User: The target is a hemophore-related protein from Nocardia pseudobrasiliensis: MISMRARFTRTVLTLGGLAAATTVLVSGTAAADSVDVMDAVFNADCNYNQVDLAMQGDPVAAVLRDQLPQEKKDELKAIMDTPLSDRQEKINAHRQQIEEKVRTDPEAAALINDPKMDQVREMFGRVAQNCAAQPK

The starting nanobody is: QVQLQESGGGLVQPGGSLRLSCAASGSSISDKIMGWYRQAPGKQREPVAISFPGDLTLYAEPVKGRFTISRDNAQNKVYLQMNSLKPEDTAVYYCWLMSSTSTIVSWGQGTQVTVSS

Folding the sequences together gives this model.
């Protein structure tokens, strides 16, 4: 069953792949360079409302934002509403959680290494660049 | 600068179909992210569908399984096939284009879709 789905990677990547990858990355990817996809957002001097507004203004982020489970939105809010000067411990904990997921889940590892994740990385880069202009 | 022109809207009964077209000029769409958003009266605009270069697509939850985005690089057009239309799909539909990683651009007045019995 799973190996058959892996051989149809186009289907996974075209309909659910970006949404699943965003969920994994927001749940916290934090290994090596690919884990740092959220790092630009986490290190921005923005709170959750600013990040959320910036995501709504980005056409890719807006679609993916609407598909995130509320639990994952709440997790992001807890990190981003921590003042930047105090945020490092939460950033580190998130990274460790993701390193474990990538280590133990072959599907997560495959998503992290998929070149199409460049679109997700670029999306989060735009969000991080634009969130400071948003109202707190 | 790229300019986009939407067409194909109209009045249709619930359960019907429409095909929207977005013609681009000023640049090739082949390496661009393109998509559709919609705005109903008195509501914030919302995303509908995204076409990435290649065959990767992404859909907002309310339209999954009913709408299909496609592109024709030779004609420099993007399409939105809308099936099983519902009254809540009534909106002005706008296409947009994003060059690589920097700027969304949306054009024109959009095209009105009205789903009403």

Where do they meet?

Reply: On a largely helical surface. With each chain numbered sequentially, the binder's Pro47, Ile50, Phe52, Leu58, Trp96 and Met98 cover a hydrophobic patch formed by the target's Pro59, Val60, Ala62, Val63 and Leu64. Around it lie the polar target residues Gln67, Lys116, Gln119 and Arg126. All structures and binding effects here are computed estimates awaiting experimental confirmation.

User: What happens with the binder's Ile50 to Pro and Leu56 to Lys, in CDR2?

Reply: Predicted binding is weaker. Ile50 rests on the target's Val60 and Val63, and Leu56 on its Lys116; the variant has no reliable pose. Proline may distort the strand, or lysine may repel Lys116.

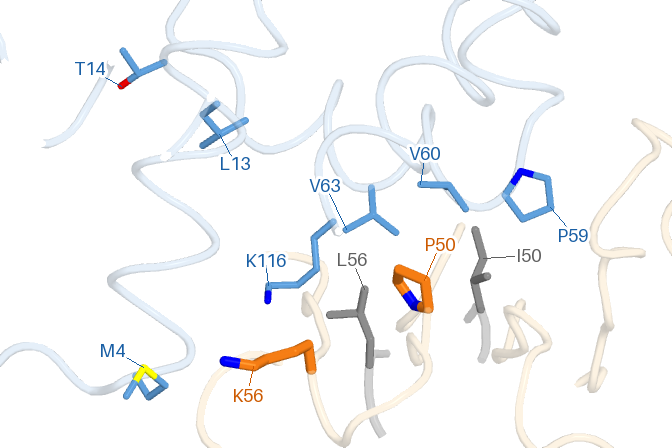
Ile50 to Pro and Leu56 to Lys, with old side chains gray, new ones orange and target residues, including Val60, Val63 and Lys116, blue. Each close-up shows one of several predicted models, with close polar atoms joined by dashes; only those that persist from model to model count as bonds in the text.

User: And Thr101 to Tyr, in CDR3?

Reply: This comes out behind in the prediction. Thr101 has no steady target contact, yet tyrosine leaves the placement uncertain. The contacts don't explain why.

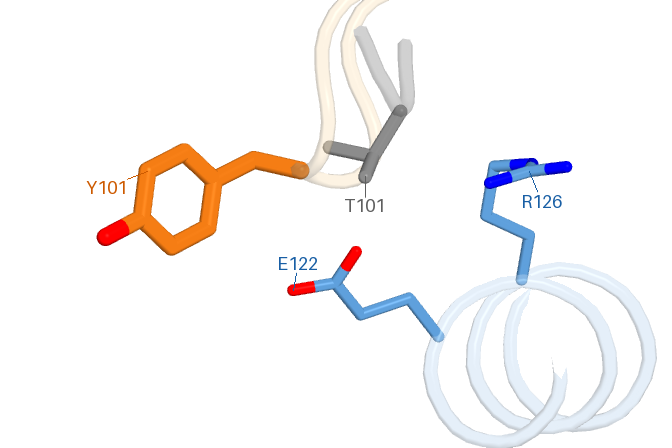
Thr101 to Tyr, with the target's Glu122 and Arg126.

User: What about Ile50 to Phe, Tyr59 to Ala and Ser100 to Val?

Reply: The predicted effect is negative. Originally, Tyr59 makes a backbone hydrogen bond to the target's Gln67, and Ser100 grazes its Glu122. No dependable pose remains. Phenylalanine might crowd the valines beside position 50, though any of the edits could be responsible.

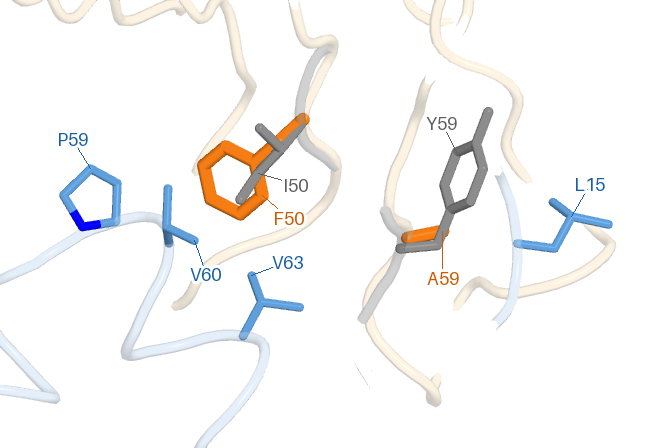
Ile50 to Phe and Tyr59 to Ala, overlaid on the earlier pose, with the target's Val60 and Val63.

User: Phe52 to Ser, Leu56 to Thr and Thr57 to Asn?

Reply: Together they are computed to be unfavorable, and the docking is uncertain. Phe52 lies against the target's Val60 and Gln119, while Thr57 has no stable partner. Making both 52 and 56 small and polar plausibly sacrifices too much nonpolar surface.

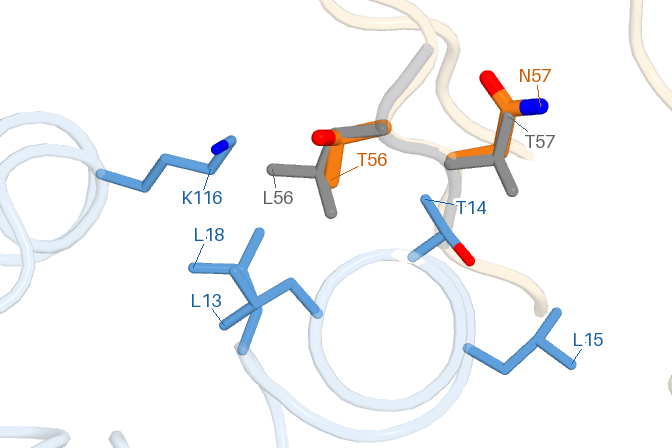
Leu56 to Thr and Thr57 to Asn, overlaid on the earlier pose, with the target's Leu13, Thr14 and Lys116.

User: Suppose Ile50 to Pro comes with Tyr59 to Gln.

Reply: That design is inferior by the score. Neither the valine packing nor the Gln67 bond can be placed with confidence. Proline, which lacks a backbone NH for strand pairing, is again a suspect, but is never tested alone.

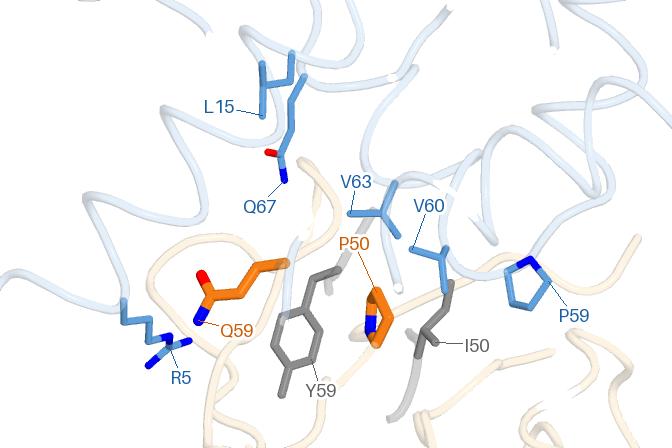
Ile50 to Pro and Tyr59 to Gln, with the target's Val60, Val63 and Gln67.

User: How does Tyr59 to Met fare?

Reply: Predicted binding is about the same. Methionine keeps the backbone hydrogen bond to the target's Gln67, suggesting that this contact needs no aromatic ring. The starting design remains the running best.

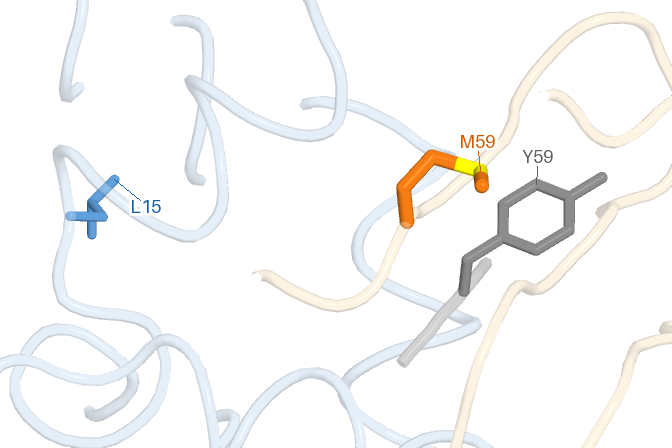
Tyr59 to Met, with the target's Leu15.

User: Asp55 to Trp with Leu58 to Asn?

Reply: The pair falls behind in the prediction, without a settled pose. Asp55 has no consistent contact, but Leu58 sits on the target's Val63 and Leu64. A polar amide may suit those greasy neighbors poorly, although the tryptophan could also matter.

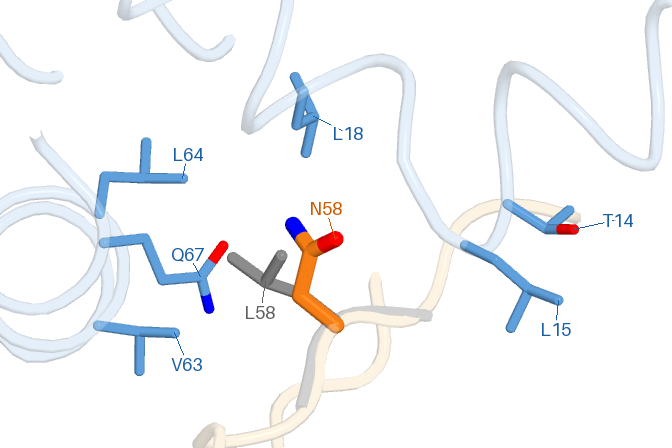
Leu58 to Asn, overlaid on the earlier pose, with the target's Val63, Leu64 and Gln67.

User: What of Tyr59 to Gln, Met98 to Leu and Thr101 to Tyr?

Reply: Binding is predicted to be weaker. Met98, in CDR3, touches the target's Pro59 and Arg126, and the variant's contacts are unresolved. Since Thr101 to Tyr is unfavorable alone, this says little about leucine at 98.

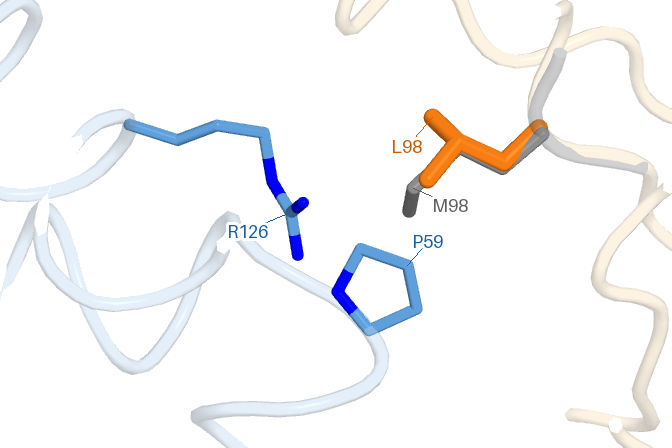
Met98 to Leu, overlaid on the earlier pose, with the target's Pro59 and Arg126.

User: And Leu58 to Trp by itself?

Reply: It is computed to be unfavorable. Leucine's fit against the target's Val63 and Leu64 gives way to an uncertain arrangement. Tryptophan is also hydrophobic, so its size or shape is the likelier problem.

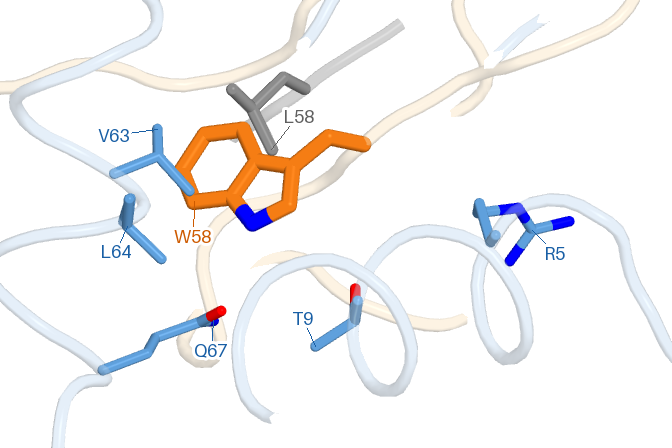
Leu58 to Trp, with the target's Val63, Leu64 and Gln67.

User: Asp55 to Glu, Leu56 to Ile and Thr57 to Ile?

Reply: Their predicted effect is negative. Only Leu56 starts with a steady contact, to the target's Lys116, and the variant has no trustworthy pose. Isoleucine branches close to the backbone and might strain this CDR2 turn, but the cause is unclear.

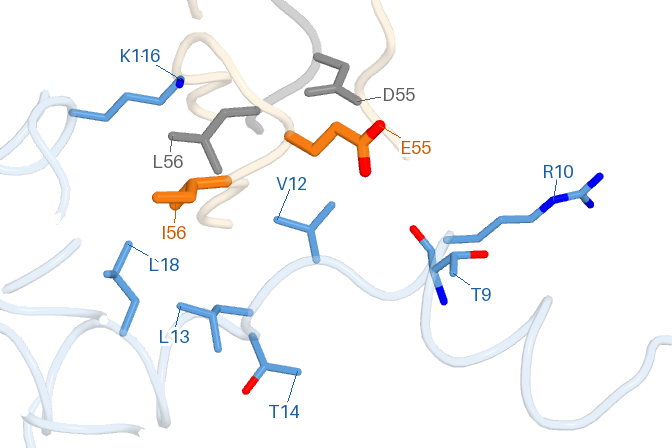
Asp55 to Glu and Leu56 to Ile, with the target's Leu13, Thr14 and Lys116.

User: What does Ser100 to Pro do?

Reply: Predicted binding is stronger, making this the running best. Where serine only brushes the target's Glu122, Pro100 has a backbone hydrogen bond to its Arg126. The binder's Ile33 now meets Val60 and its Thr103 meets Asn130, though Tyr59 loses the Gln67 bond. Proline restricts backbone motion and may hold CDR3 in a suitable shape.

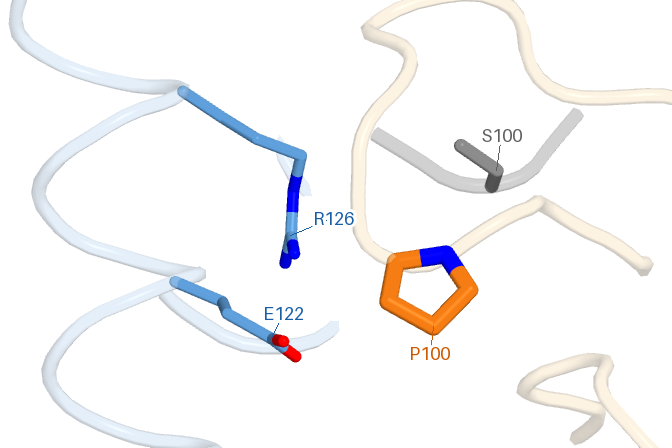
Ser100 to Pro, with the target's Glu122 and Arg126.

User: On that background, how about Ile50 to Leu, Thr57 to Ile and Trp96 to Leu?

Reply: They come out far behind in the prediction, with no clear pose. In the running best, Ile50 contacts the target's Val60, Thr57 skims Arg5 and Phe8, and Trp96 covers Pro59. Aromatic rings stack well on proline, so losing tryptophan is one plausible cost.

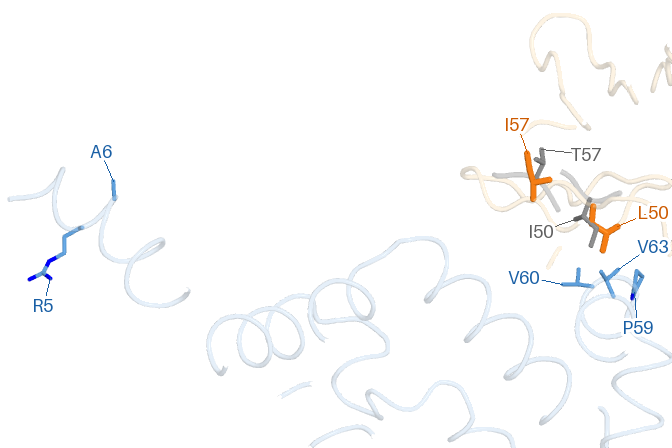
Ile50 to Leu and Thr57 to Ile, with the target's Arg5, Pro59 and Val60.

User: Pro53 to Gln and Pro100 to Tyr?

Reply: Predicted binding is much weaker. Pro53 has no regular partner, whereas Pro100 bonds to the target's Arg126; the variant cannot be placed reliably. Removing both prolines may loosen the loops.

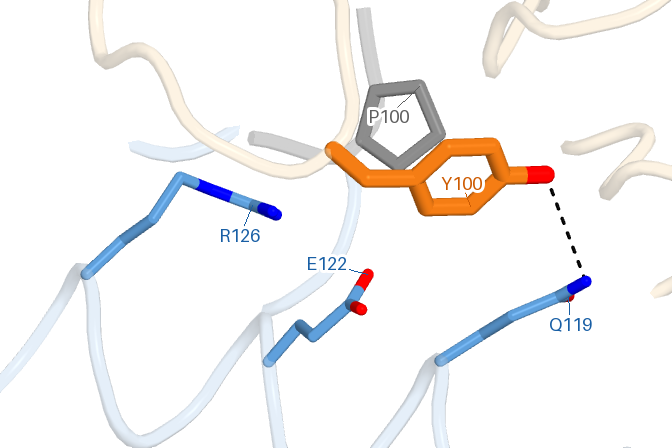
Pro100 to Tyr, with the target's Gln119, Glu122 and Arg126.

User: Asp55 to Tyr and Thr57 to Asp?

Reply: The predicted effect is strongly negative, and the pose becomes doubtful. Asp55 has no lasting contact and Thr57 only glances off the target's Arg5 and Phe8, so the contacts leave this large drop unexplained.

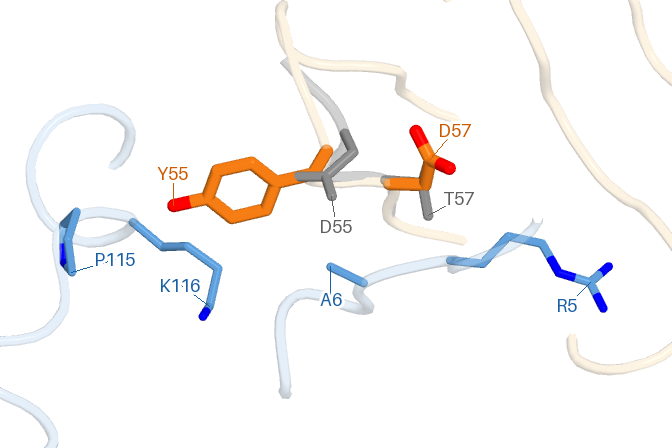
Asp55 to Tyr and Thr57 to Asp, overlaid on the earlier pose, with the target's Arg5 and Lys116.

User: Ile33 to Val in CDR1, with Leu58 to Ala and Pro100 to Leu?

Reply: This design is far inferior by the score and lacks a convincing pose. The original residues engage the target's Val60, Phe8 and Arg126, respectively. Shortening two hydrophobic side chains while freeing CDR3 could weaken all those contacts.

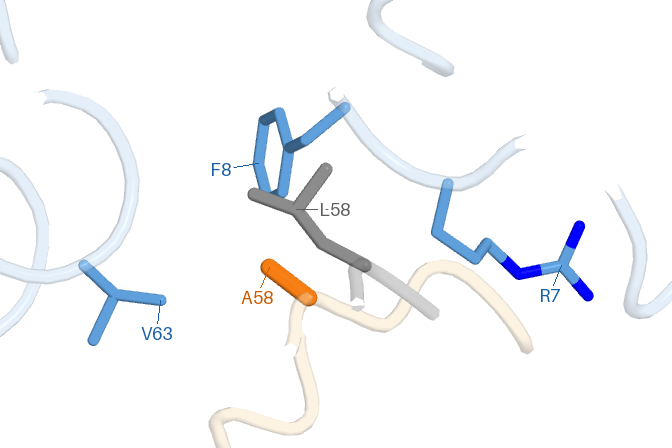
Leu58 to Ala, with the target's Arg7, Phe8 and Val63.

User: Leu56 to Phe and Met98 to Gln?

Reply: The pair comes out ahead in the prediction and becomes the running best. The pose shifts: position 56 keeps the target's Lys116 but loses Phe8, and position 98 keeps Arg126 but loses Pro59. An aromatic ring can suit lysine, and glutamine is compatible with arginine's polar surroundings, but these contacts don't show where the gain arises.

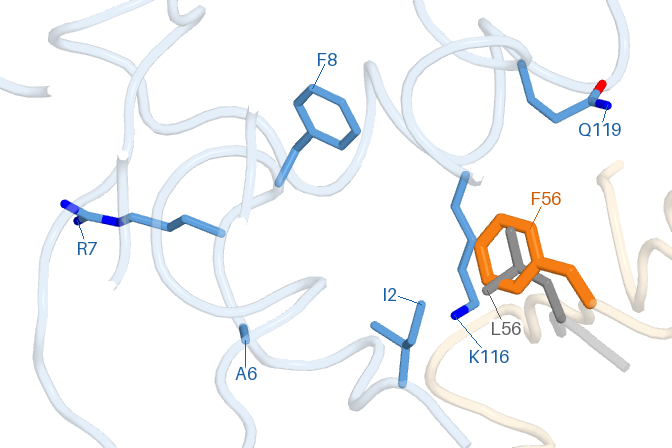
Leu56 to Phe, with the target's Phe8, Lys116 and Gln119.

User: Phe52 to Gly, Pro53 to Leu and Thr103 to Ile?

Reply: They are computed to be favorable and are carried forward. Gly52 gives up the target's Val60 and scarcely reaches Gln119. Leu53, however, lies against Gln119 and makes a backbone hydrogen bond to it, where proline only grazes it. Ile103 keeps threonine's contacts with Arg126, Gln129 and Asn130.

Elsewhere, the binder's Asp55 gains a salt bridge to Lys116, and Phe56 adds contacts with Phe8 and Gln119. A more flexible CDR2 may settle closer, though no edit can be credited separately.

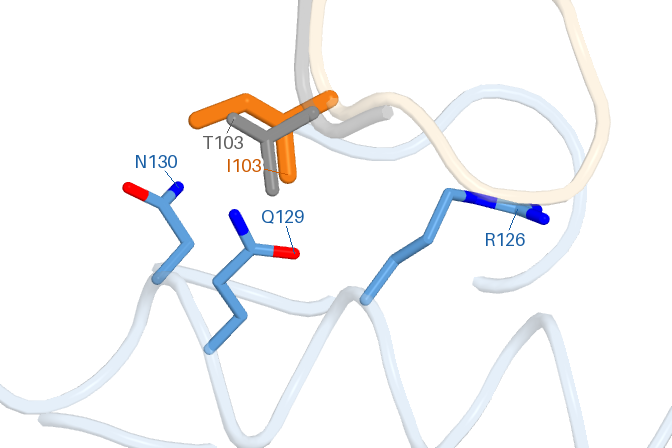
Thr103 to Ile, with the target's Arg126, Gln129 and Asn130.

User: Which design is best overall?

Reply: This last one, with a confidently modelled interface and much stronger predicted binding than the start. It carries Phe52 to Gly, Pro53 to Leu, Leu56 to Phe, Met98 to Gln, Ser100 to Pro and Thr103 to Ile.

Its sequence is: QVQLQESGGGLVQPGGSLRLSCAASGSSISDKIMGWYRQAPGKQREPVAISGLGDFTLYAEPVKGRFTISRDNAQNKVYLQMNSLKPEDTAVYYCWLQSPTSIIVSWGQGTQVTVSS

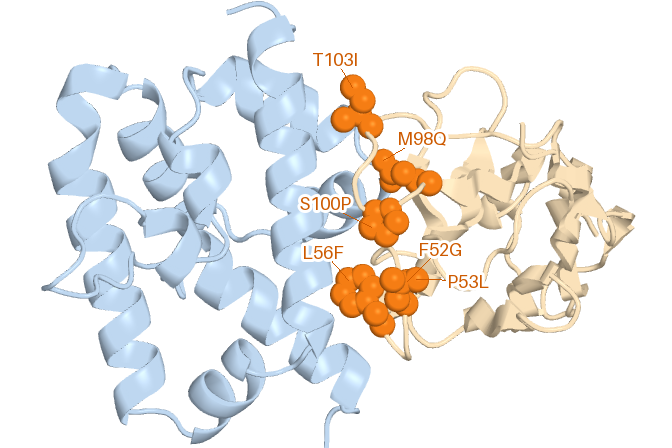
The whole final complex, with the target pale blue, the binder pale orange and side chains that differ from the start as orange spheres.

User: So what does this target want from a binder?

Reply: The predictions favor hydrophobic cover for its central patch: the binder's Tyr37, Trp96 and Val105 on Pro59, Ile33 and Ile50 on Val60, Pro47 on Ala62 and Val63, and a medium-sized Leu58 on Leu64.

At the rim, they favor proline at binder position 100, the only gain traced to a single edit, bonding to the target's Arg126 with Gln98 and Ile103 nearby. In CDR2, the favored combination is Gly52, Leu53 against Gln119, and an acidic Asp55 and aromatic Phe56 against Lys116. The binder's Thr57 hydrogen-bonds to Arg5, and its Tyr59 backbone and Lys64 to Gln67.

The clearest things to avoid are tryptophan at 58 and tyrosine at 101. Replacing Ile50, Asp55, Thr57, Trp96 or Pro100 also accompanies weaker predicted binding, but always alongside other edits, so those warnings are less certain.